Client: Which surface does this antibody Fv cover? The target is a Vibrio protein containing a transcription elongation factor GreA/GreB C-terminal domain.

Target sequence: MEDIYPYENFDIKRRANIGDRVKFFDEERNKSYQIILVSNKKSNPNDGLISIYSYLGSSIFRLSENDNFELYIFGEKRKYKIKNISHEKTINNKR

Starting Fv: VH: QVQLVQSGAEVKKPGSSVKVSCKASGGTFSSPYVHWVRQAPGQGLEWMGIIDTEDGRTYYNQRFKGRVTITADESTSTAYMELSSLRSEDTAVYYCARDNSWLVFLTWMAVWGQGTLVTVSS VL: DIVMTQTPLSLSVTPGQPASISCRSSQSLQYKNANALLHWYLQKPGQSPQLLIYEVSNRASGVPDRFSGSGSGTDFTLKISRVEAEDVGVYYCMQSFYYPPTFGQGTKLEIK

Computed backbone of the complex, before any changes:
Amino acid sequence: MEDIYPYENFDIKRRANIGDRVKFFDEERNKSYQIILVSNKKSNPNDGLISIYSYLGSSIFRLSENDNFELYIFGEKRKYKIKNISHEKTINNKR
Amino acid sequence: QVQLVQSGAEVKKPGSSVKVSCKASGGTFSSPYVHWVRQAPGQGLEWMGIIDTEDGRTYYNQRFKGRVTITADESTSTAYMELSSLRSEDTAVYYCARDNSWLVFLTWMAVWGQGTLVTVSS
Amino acid sequence: DIVMTQTPLSLSVTPGQPASISCRSSQSLQYKNANALLHWYLQKPGQSPQLLIYEVSNRASGVPDRFSGSGSGTDFTLKISRVEAEDVGVYYCMQSFYYPPTFGQGTKLEIK
């Protein structure tokens, strides 16, 4: 009975998905970024709308807070840490 | 809306140096990366190097063997490329390029300057 | 350096007809399951290059939907479903996964 008490027995760890705002950090450069994960059809990198199939988006997709990911930028490995994942109720489409 | 405006055409002698400027206009740099690319007459595009204007770190195409120096001045929103020990083969149009997006690693060289013709002749 | 090879180097197309440009890399541009870092540019006569397609198949802002890109690994294609007069110029592919970034030699598109 007590083992299924929803509040204490569910460690719900949000995993980055379409519609989420994801904040991540480059420790070497001390710089923070944030994006909104979207489908390919809604991709608009200039407005921070990043497809889950893109180079960046696929590396973030399904990660949780405090997970790390890596990208190669101009032959240099860049390491990032996921700092926050939150639901984005309104996707910001720059008109 | 943001534009990259480059310095004007130059005629140089072999053995000298040239410094081309690239100024952001109509806005501010949104991405820290500024690329330099050249194009010899009737030829394709050749990537020369990049600067991260936030930390000053540079990455150069080794084909130029230390003849290229890329710098930036944040106070004027201007990047510079200097090519030394000029040869006739360095005659080309030199472009600066960057993205407006702070997510520069997703879209490479979306905004280009108008180009600067550098002619090297004796 | 990664060599990017475009074919054809030149093509002449009747307005309204399709065009197809191939780009092949000397090594795979595939990184895990992500889109390859392979991009397409158009340089119109007398102008600077402009981005058309990024990451294989994504159109840049303002690019008409008659432009499409596809491919993976070492083989990539740019297609124009119906060529228009403003499409004339030189098309370049570029890879940005390996250092240094490298361009194809260009494909000149003309209207006949």

Consultant: It covers a largely hydrophobic patch, including helical Tyr55 and loop residue Phe74, with a charged edge formed by Glu28, Arg29, Lys31, Glu76 and Arg78. All structures and binding effects here are computed and would need experiments to confirm them. Target residues have no prefix, while H: and L: mark the binder's heavy and light chains, each numbered sequentially. The parent is the best design so far.

Client: Should H:Trp102Pro, H:Trp108Tyr and L:Tyr98Asn together bind worse than the parent?

Consultant: No, predicted binding is about the same, so the parent stays. In CDR-H3, proline trades the tryptophan's contacts with Tyr33 and Gln34 for Pro45 and Gly48, while H:Asn100 gains Asn46. H:Tyr108 only grazes Pro45, and neither residue at L:98 engages the target steadily. Gains and losses may cancel.

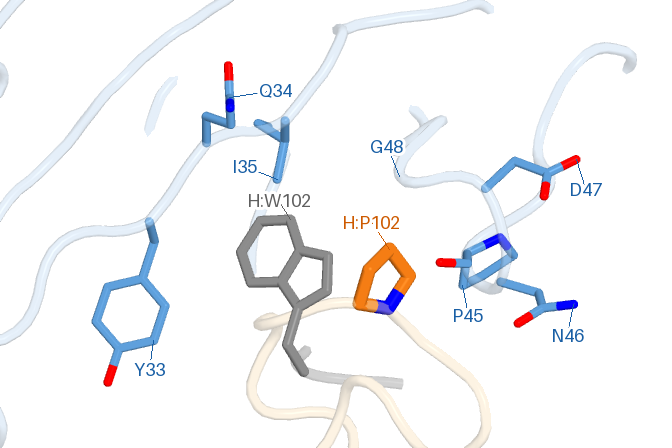
H:Trp102Pro near Tyr33, Gln34, Pro45 and Gly48, with the old side chain gray, the new one orange and target residues blue. The close-ups each come from a single predicted structure, whose polar contacts are dashed; some don't hold up in repeat predictions, and the text doesn't count them.

Client: Evaluate L:Ala34Asn: better, worse or equivalent?

Consultant: Worse, by prediction. The CDR-L1 alanine only brushes the target, whereas asparagine lies against Tyr55 and hydrogen-bonds to its backbone, Ser58 and Ser59. But the binder shifts. Despite new heavy-chain contacts, it loses those of H:Tyr33 with Arg78, H:His35 with Phe74 and H:Arg57 with Glu76, which probably outweighs the gains.

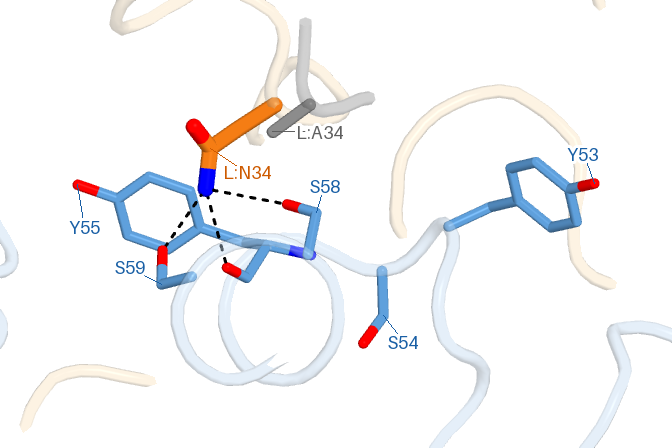
L:Ala34Asn beside Tyr55, Ser58 and Ser59.

Client: What does L:Glu55His do to binding?

Consultant: It greatly weakens predicted binding. This CDR-L2 glutamate rests against Ser54 and hydrogen-bonds to the Tyr55 backbone. Histidine may be unable to replace the carboxylate there, but the design cannot be placed reliably on the target, so its contacts are unknown.

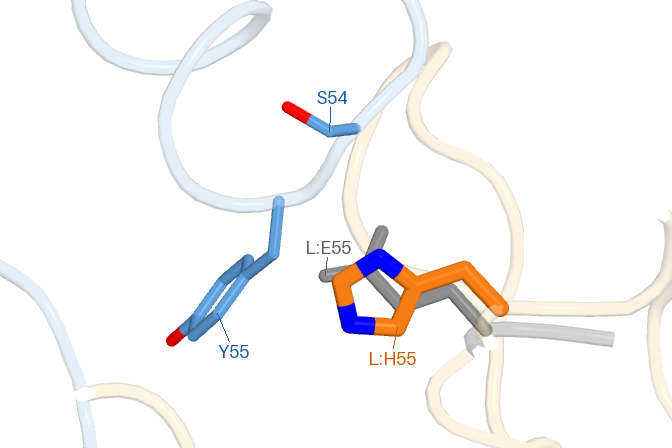
L:Glu55His with Ser54 and Tyr55.

Client: Should H:Val104Gly bind worse than the parent?

Consultant: No, it is expected to bind better, and it becomes the parent. Neither residue touches the target steadily, but nearby H:Asn100 gains a hydrogen bond to Asn46 and H:Trp102 reaches Gly48. Glycine's backbone freedom may let CDR-H3 settle more comfortably.

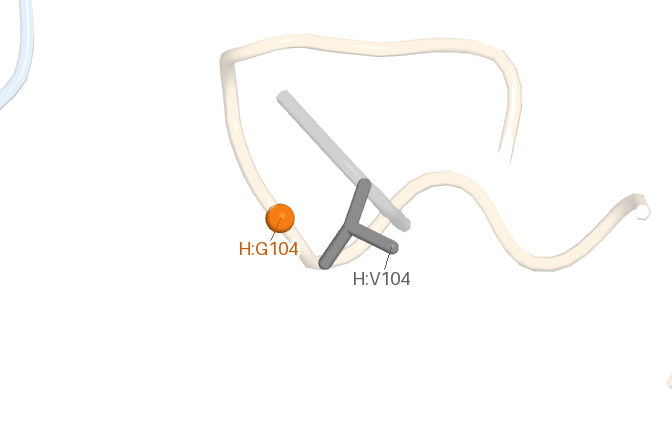
H:Val104Gly, with no target residue close enough to show.

Client: Is L:Tyr31Thr better, worse or equivalent?

Consultant: Far worse in the predictions. The CDR-L1 tyrosine lies against Tyr55, while threonine makes no lasting contact. H:Trp102 gains Tyr33 and H:Leu103 gains Leu56, but these apparently cannot replace the meeting of aromatic rings.

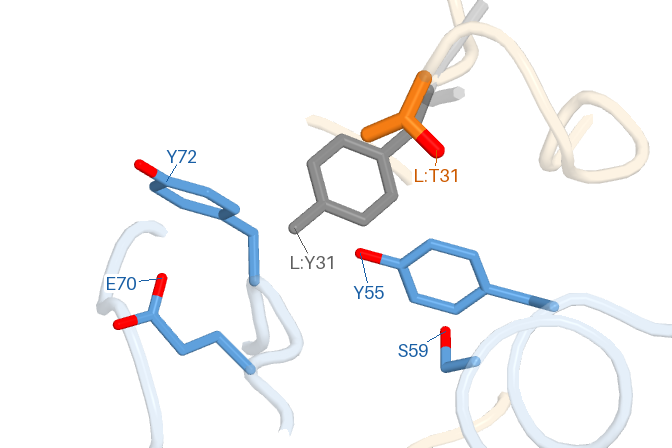
L:Tyr31Thr near Tyr55 and Tyr72.

Client: What does L:Tyr31Asn do?

Consultant: It weakens predicted binding. Asparagine only skims Tyr55, and L:Phe97 loses its hold on that ring too. Both small polar replacements suggest that this position needs a broad side chain.

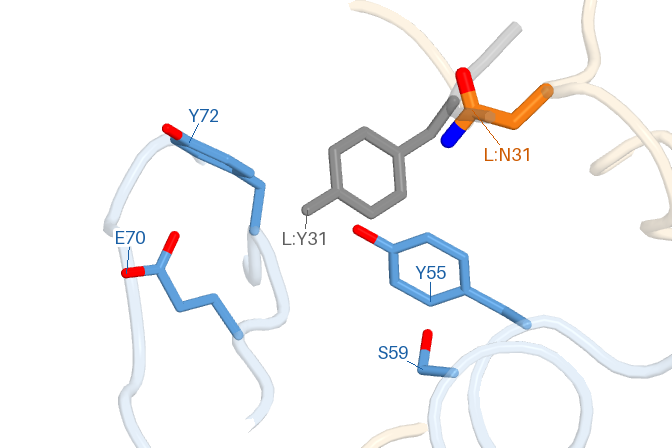
L:Tyr31Asn near Tyr55 and Tyr72.

Client: Should L:Phe97Met bind worse?

Consultant: Yes, it is predicted to fall below the parent. This CDR-L3 position switches from Tyr55 to Tyr72, and the hydrogen bond from H:Asn100 to Asn46 disappears. A flexible chain seems a poor substitute for a flat ring against Tyr55.

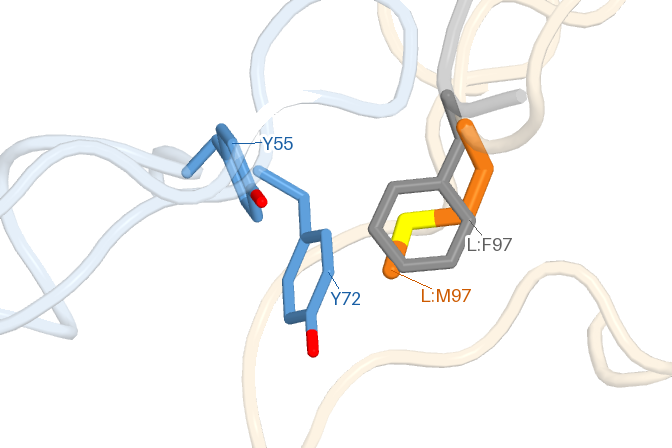
L:Phe97Met with Tyr55 and Tyr72.

Client: How does L:Tyr99Arg compare: better, worse or equivalent?

Consultant: Equivalent, as modelled, so the parent stays. The CDR-L3 tyrosine covers Phe74 and Gly75. Arginine keeps only Phe74, and H:Asn100 loses its bond to Asn46. The arginine's long hydrocarbon stem may stand in adequately for the ring.

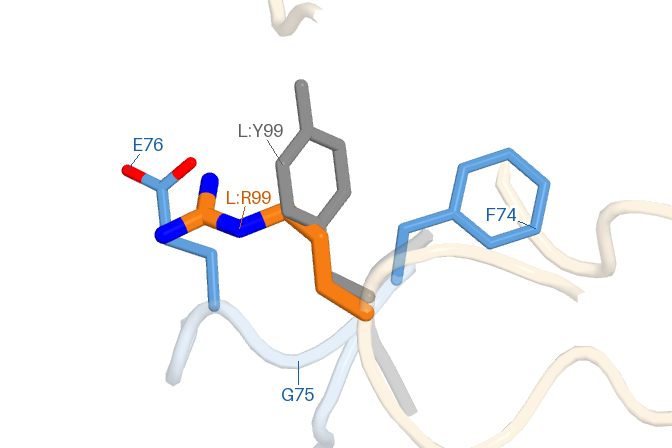
L:Tyr99Arg beside Phe74, Gly75 and Glu76.

Client: What is the effect of H:Thr107Asn?

Consultant: Computed binding weakens. Both residues sit against Phe74, so the contacts do not explain it. Threonine's methyl group may suit that ring better than a polar amide does.

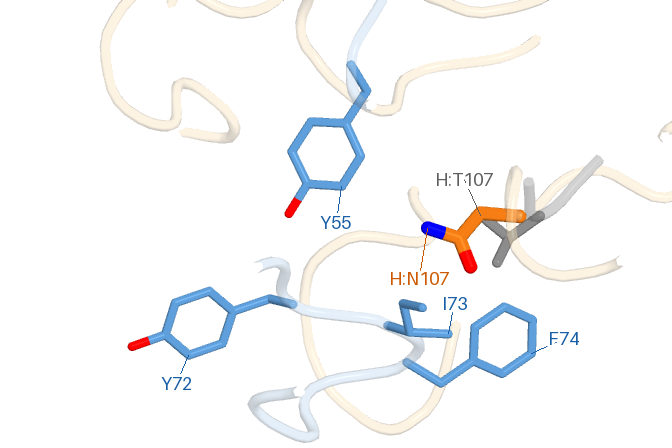
H:Thr107Asn near Ile73 and Phe74.

Client: Should H:Asp52Asn, L:Glu55Ile and L:Tyr99Trp together bind worse?

Consultant: Yes, far worse by prediction, with no dependable model of the complex. In the parent, H:Asp52 has no steady partner, L:Glu55 holds Ser54 and the Tyr55 backbone, and L:Tyr99 covers Phe74 and Gly75. Isoleucine's side chain cannot hydrogen-bond, and the histidine result makes L:55 a suspect, but this design isolates no mutation.

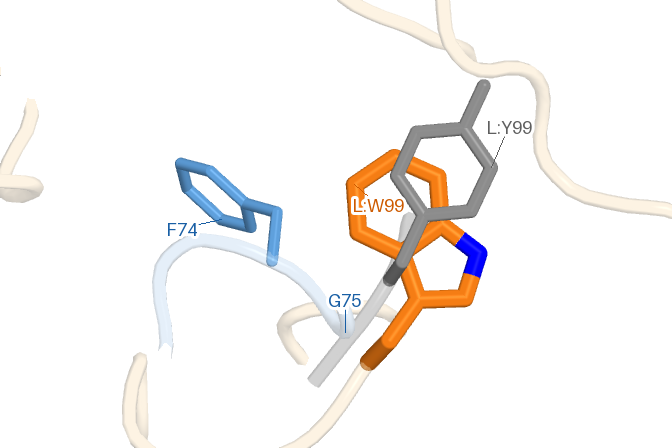
L:Tyr99Trp with Phe74 and Gly75.

Client: Evaluate H:Asp52Glu, H:Asp55Tyr and L:Tyr99Leu together.

Consultant: A better predicted binder, and the new parent. Neither CDR-H2 aspartate has a steady target contact. The longer H:Glu52 forms salt bridges with Arg29 and Arg78, and H:Tyr55 leans on Arg29. L:Leu99 keeps Phe74 but gives up Gly75. Engaging the charged edge plausibly helps, though the credit belongs to the set.

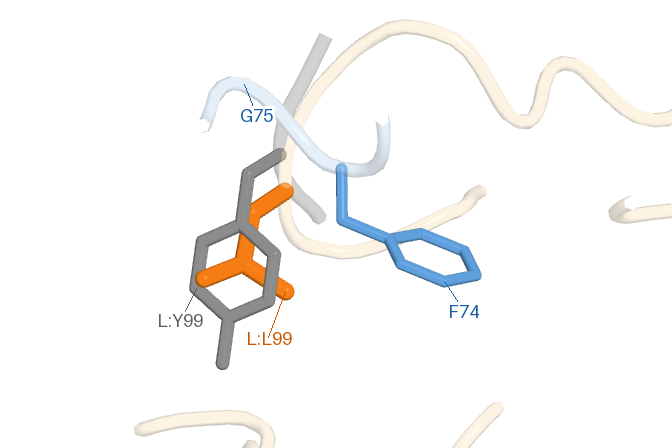
L:Tyr99Leu with Phe74 and Gly75.

Client: What does L:Leu37Met do to binding?

Consultant: It is expected to weaken it. Either CDR-L1 residue touches Tyr55, but with methionine, L:Glu55 loses its packing against Tyr55, H:Tyr59 its packing against Glu76, and L:Tyr31 a hydrogen bond to the Glu70 backbone. Leucine's branched shape may support the surrounding fit better.

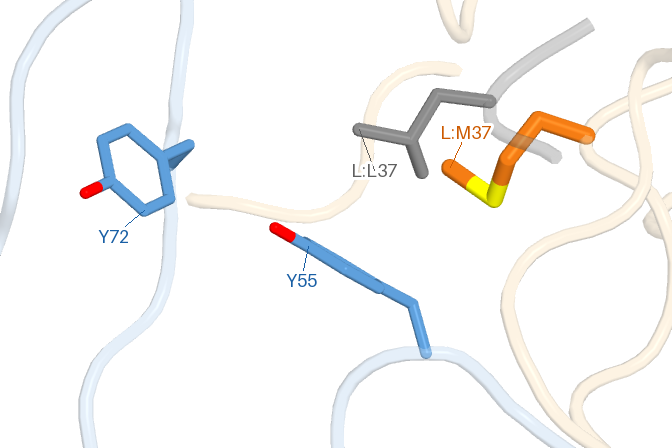
L:Leu37Met near Tyr55 and Tyr72.

Client: Should H:Glu54Asp bind worse than the parent?

Consultant: No, predicted binding improves, and this becomes the parent. Both CDR-H2 acids form a salt bridge with Lys31, although only glutamate also nestles against it. The contacts alone do not explain the gain; perhaps the shorter chain gives up less freedom to make the bridge.

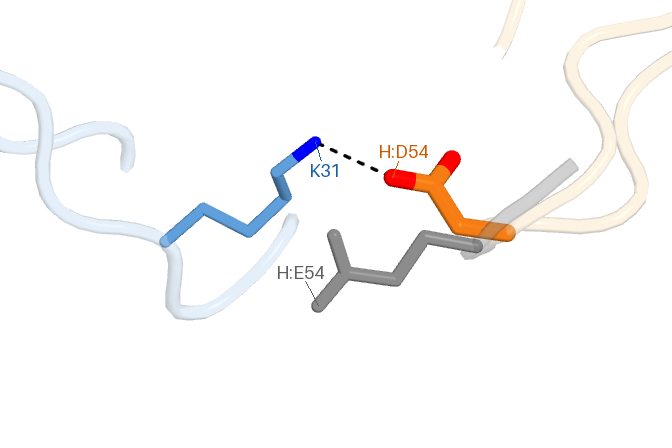
H:Glu54Asp beside Lys31.

Client: Are H:Trp108Met, L:Phe97Met and L:Leu99His together better, worse or equivalent?

Consultant: Worse, as computed. In this parent, H:Trp108 rests on Pro45, while L:Phe97 meets Tyr55 and Tyr72 and shares a backbone hydrogen bond with Gly75. Neither methionine keeps a steady contact, though histidine retains Phe74. Packing of H:Tyr33 with Phe74 and L:Glu55 with Tyr55 also goes. L:Phe97Met probably contributes, given its result alone on an earlier parent.

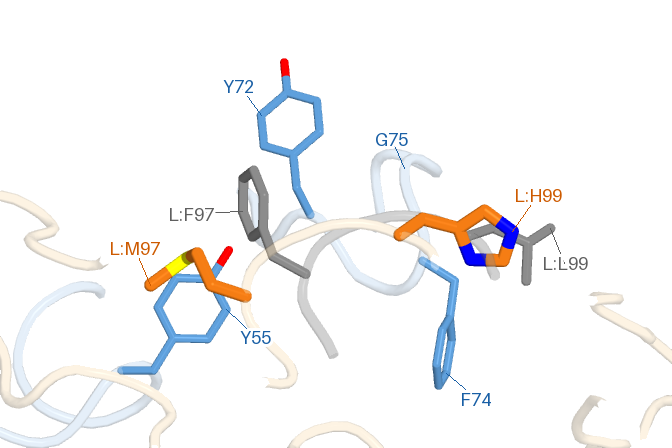
L:Phe97Met and L:Leu99His among Tyr55, Tyr72, Phe74 and Gly75.

Client: What does H:Arg57Tyr do?

Consultant: It weakens modelled binding. The CDR-H2 arginine sits near the like-charged Arg29 but forms a salt bridge with Glu76. Tyrosine lies against Arg29 and forfeits the bridge, while H:Tyr59 loses its hydrogen bond to Glu76 and H:Tyr33 leaves Phe74. Those losses seem to outweigh any relief from repulsion.

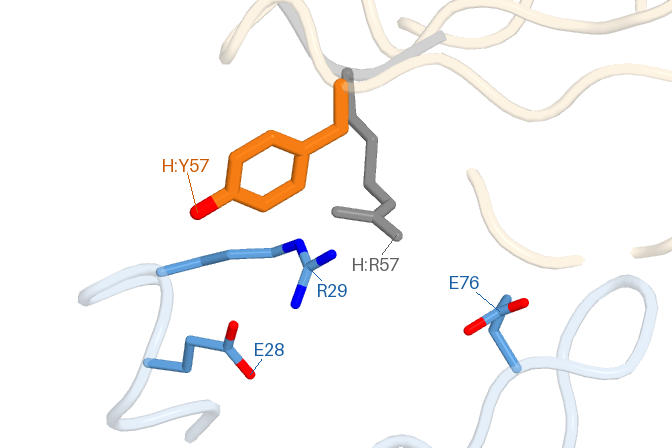
H:Arg57Tyr near Glu28, Arg29 and Glu76.

Client: Which design is best overall?

Consultant: The one carrying H:Asp52Glu, H:Glu54Asp, H:Asp55Tyr, H:Val104Gly and L:Tyr99Leu. It is predicted to bind far better than the start, with moderate confidence in the modelled interface.

Its sequence: VH: QVQLVQSGAEVKKPGSSVKVSCKASGGTFSSPYVHWVRQAPGQGLEWMGIIETDYGRTYYNQRFKGRVTITADESTSTAYMELSSLRSEDTAVYYCARDNSWLGFLTWMAVWGQGTLVTVSS VL: DIVMTQTPLSLSVTPGQPASISCRSSQSLQYKNANALLHWYLQKPGQSPQLLIYEVSNRASGVPDRFSGSGSGTDFTLKISRVEAEDVGVYYCMQSFYLPPTFGQGTKLEIK

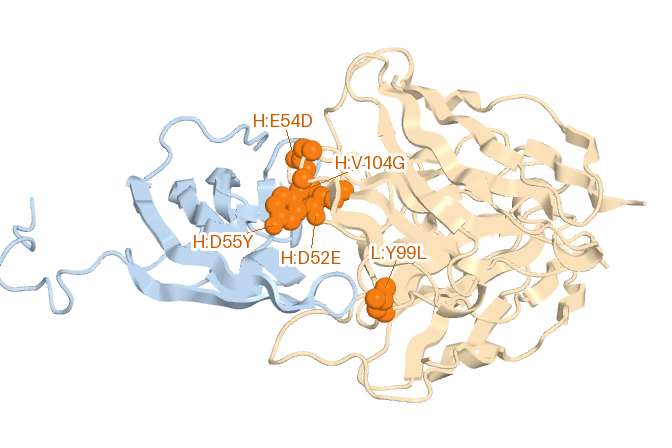
The whole final complex, with the target pale blue, the binder pale orange and side chains that differ from the start as orange spheres.

Client: What does this target want from a binder?

Consultant: Around Tyr55, the predictions favor aromatic rings at L:31 and L:97, leucine at L:37, a small alanine at L:34 and a glutamate at L:55 that bonds to the target backbone. Against Phe74 they favor threonine over asparagine at H:107, while L:99 is more tolerant. H:Leu103 and H:Phe105 cover further hydrophobic surface, though no design tests them.

At the charged edge, they favor complementary charges: H:Asp54 for Lys31, H:Arg57 for Glu76 and, as part of a combined change, H:Glu52 for Arg29 and Arg78 with H:Tyr55 alongside. Within CDR-H3, they prefer glycine at H:104.

They argue against removing the rings around Tyr55, replacing L:Glu55, or gaining local contacts at the expense of those with Phe74 and Glu76.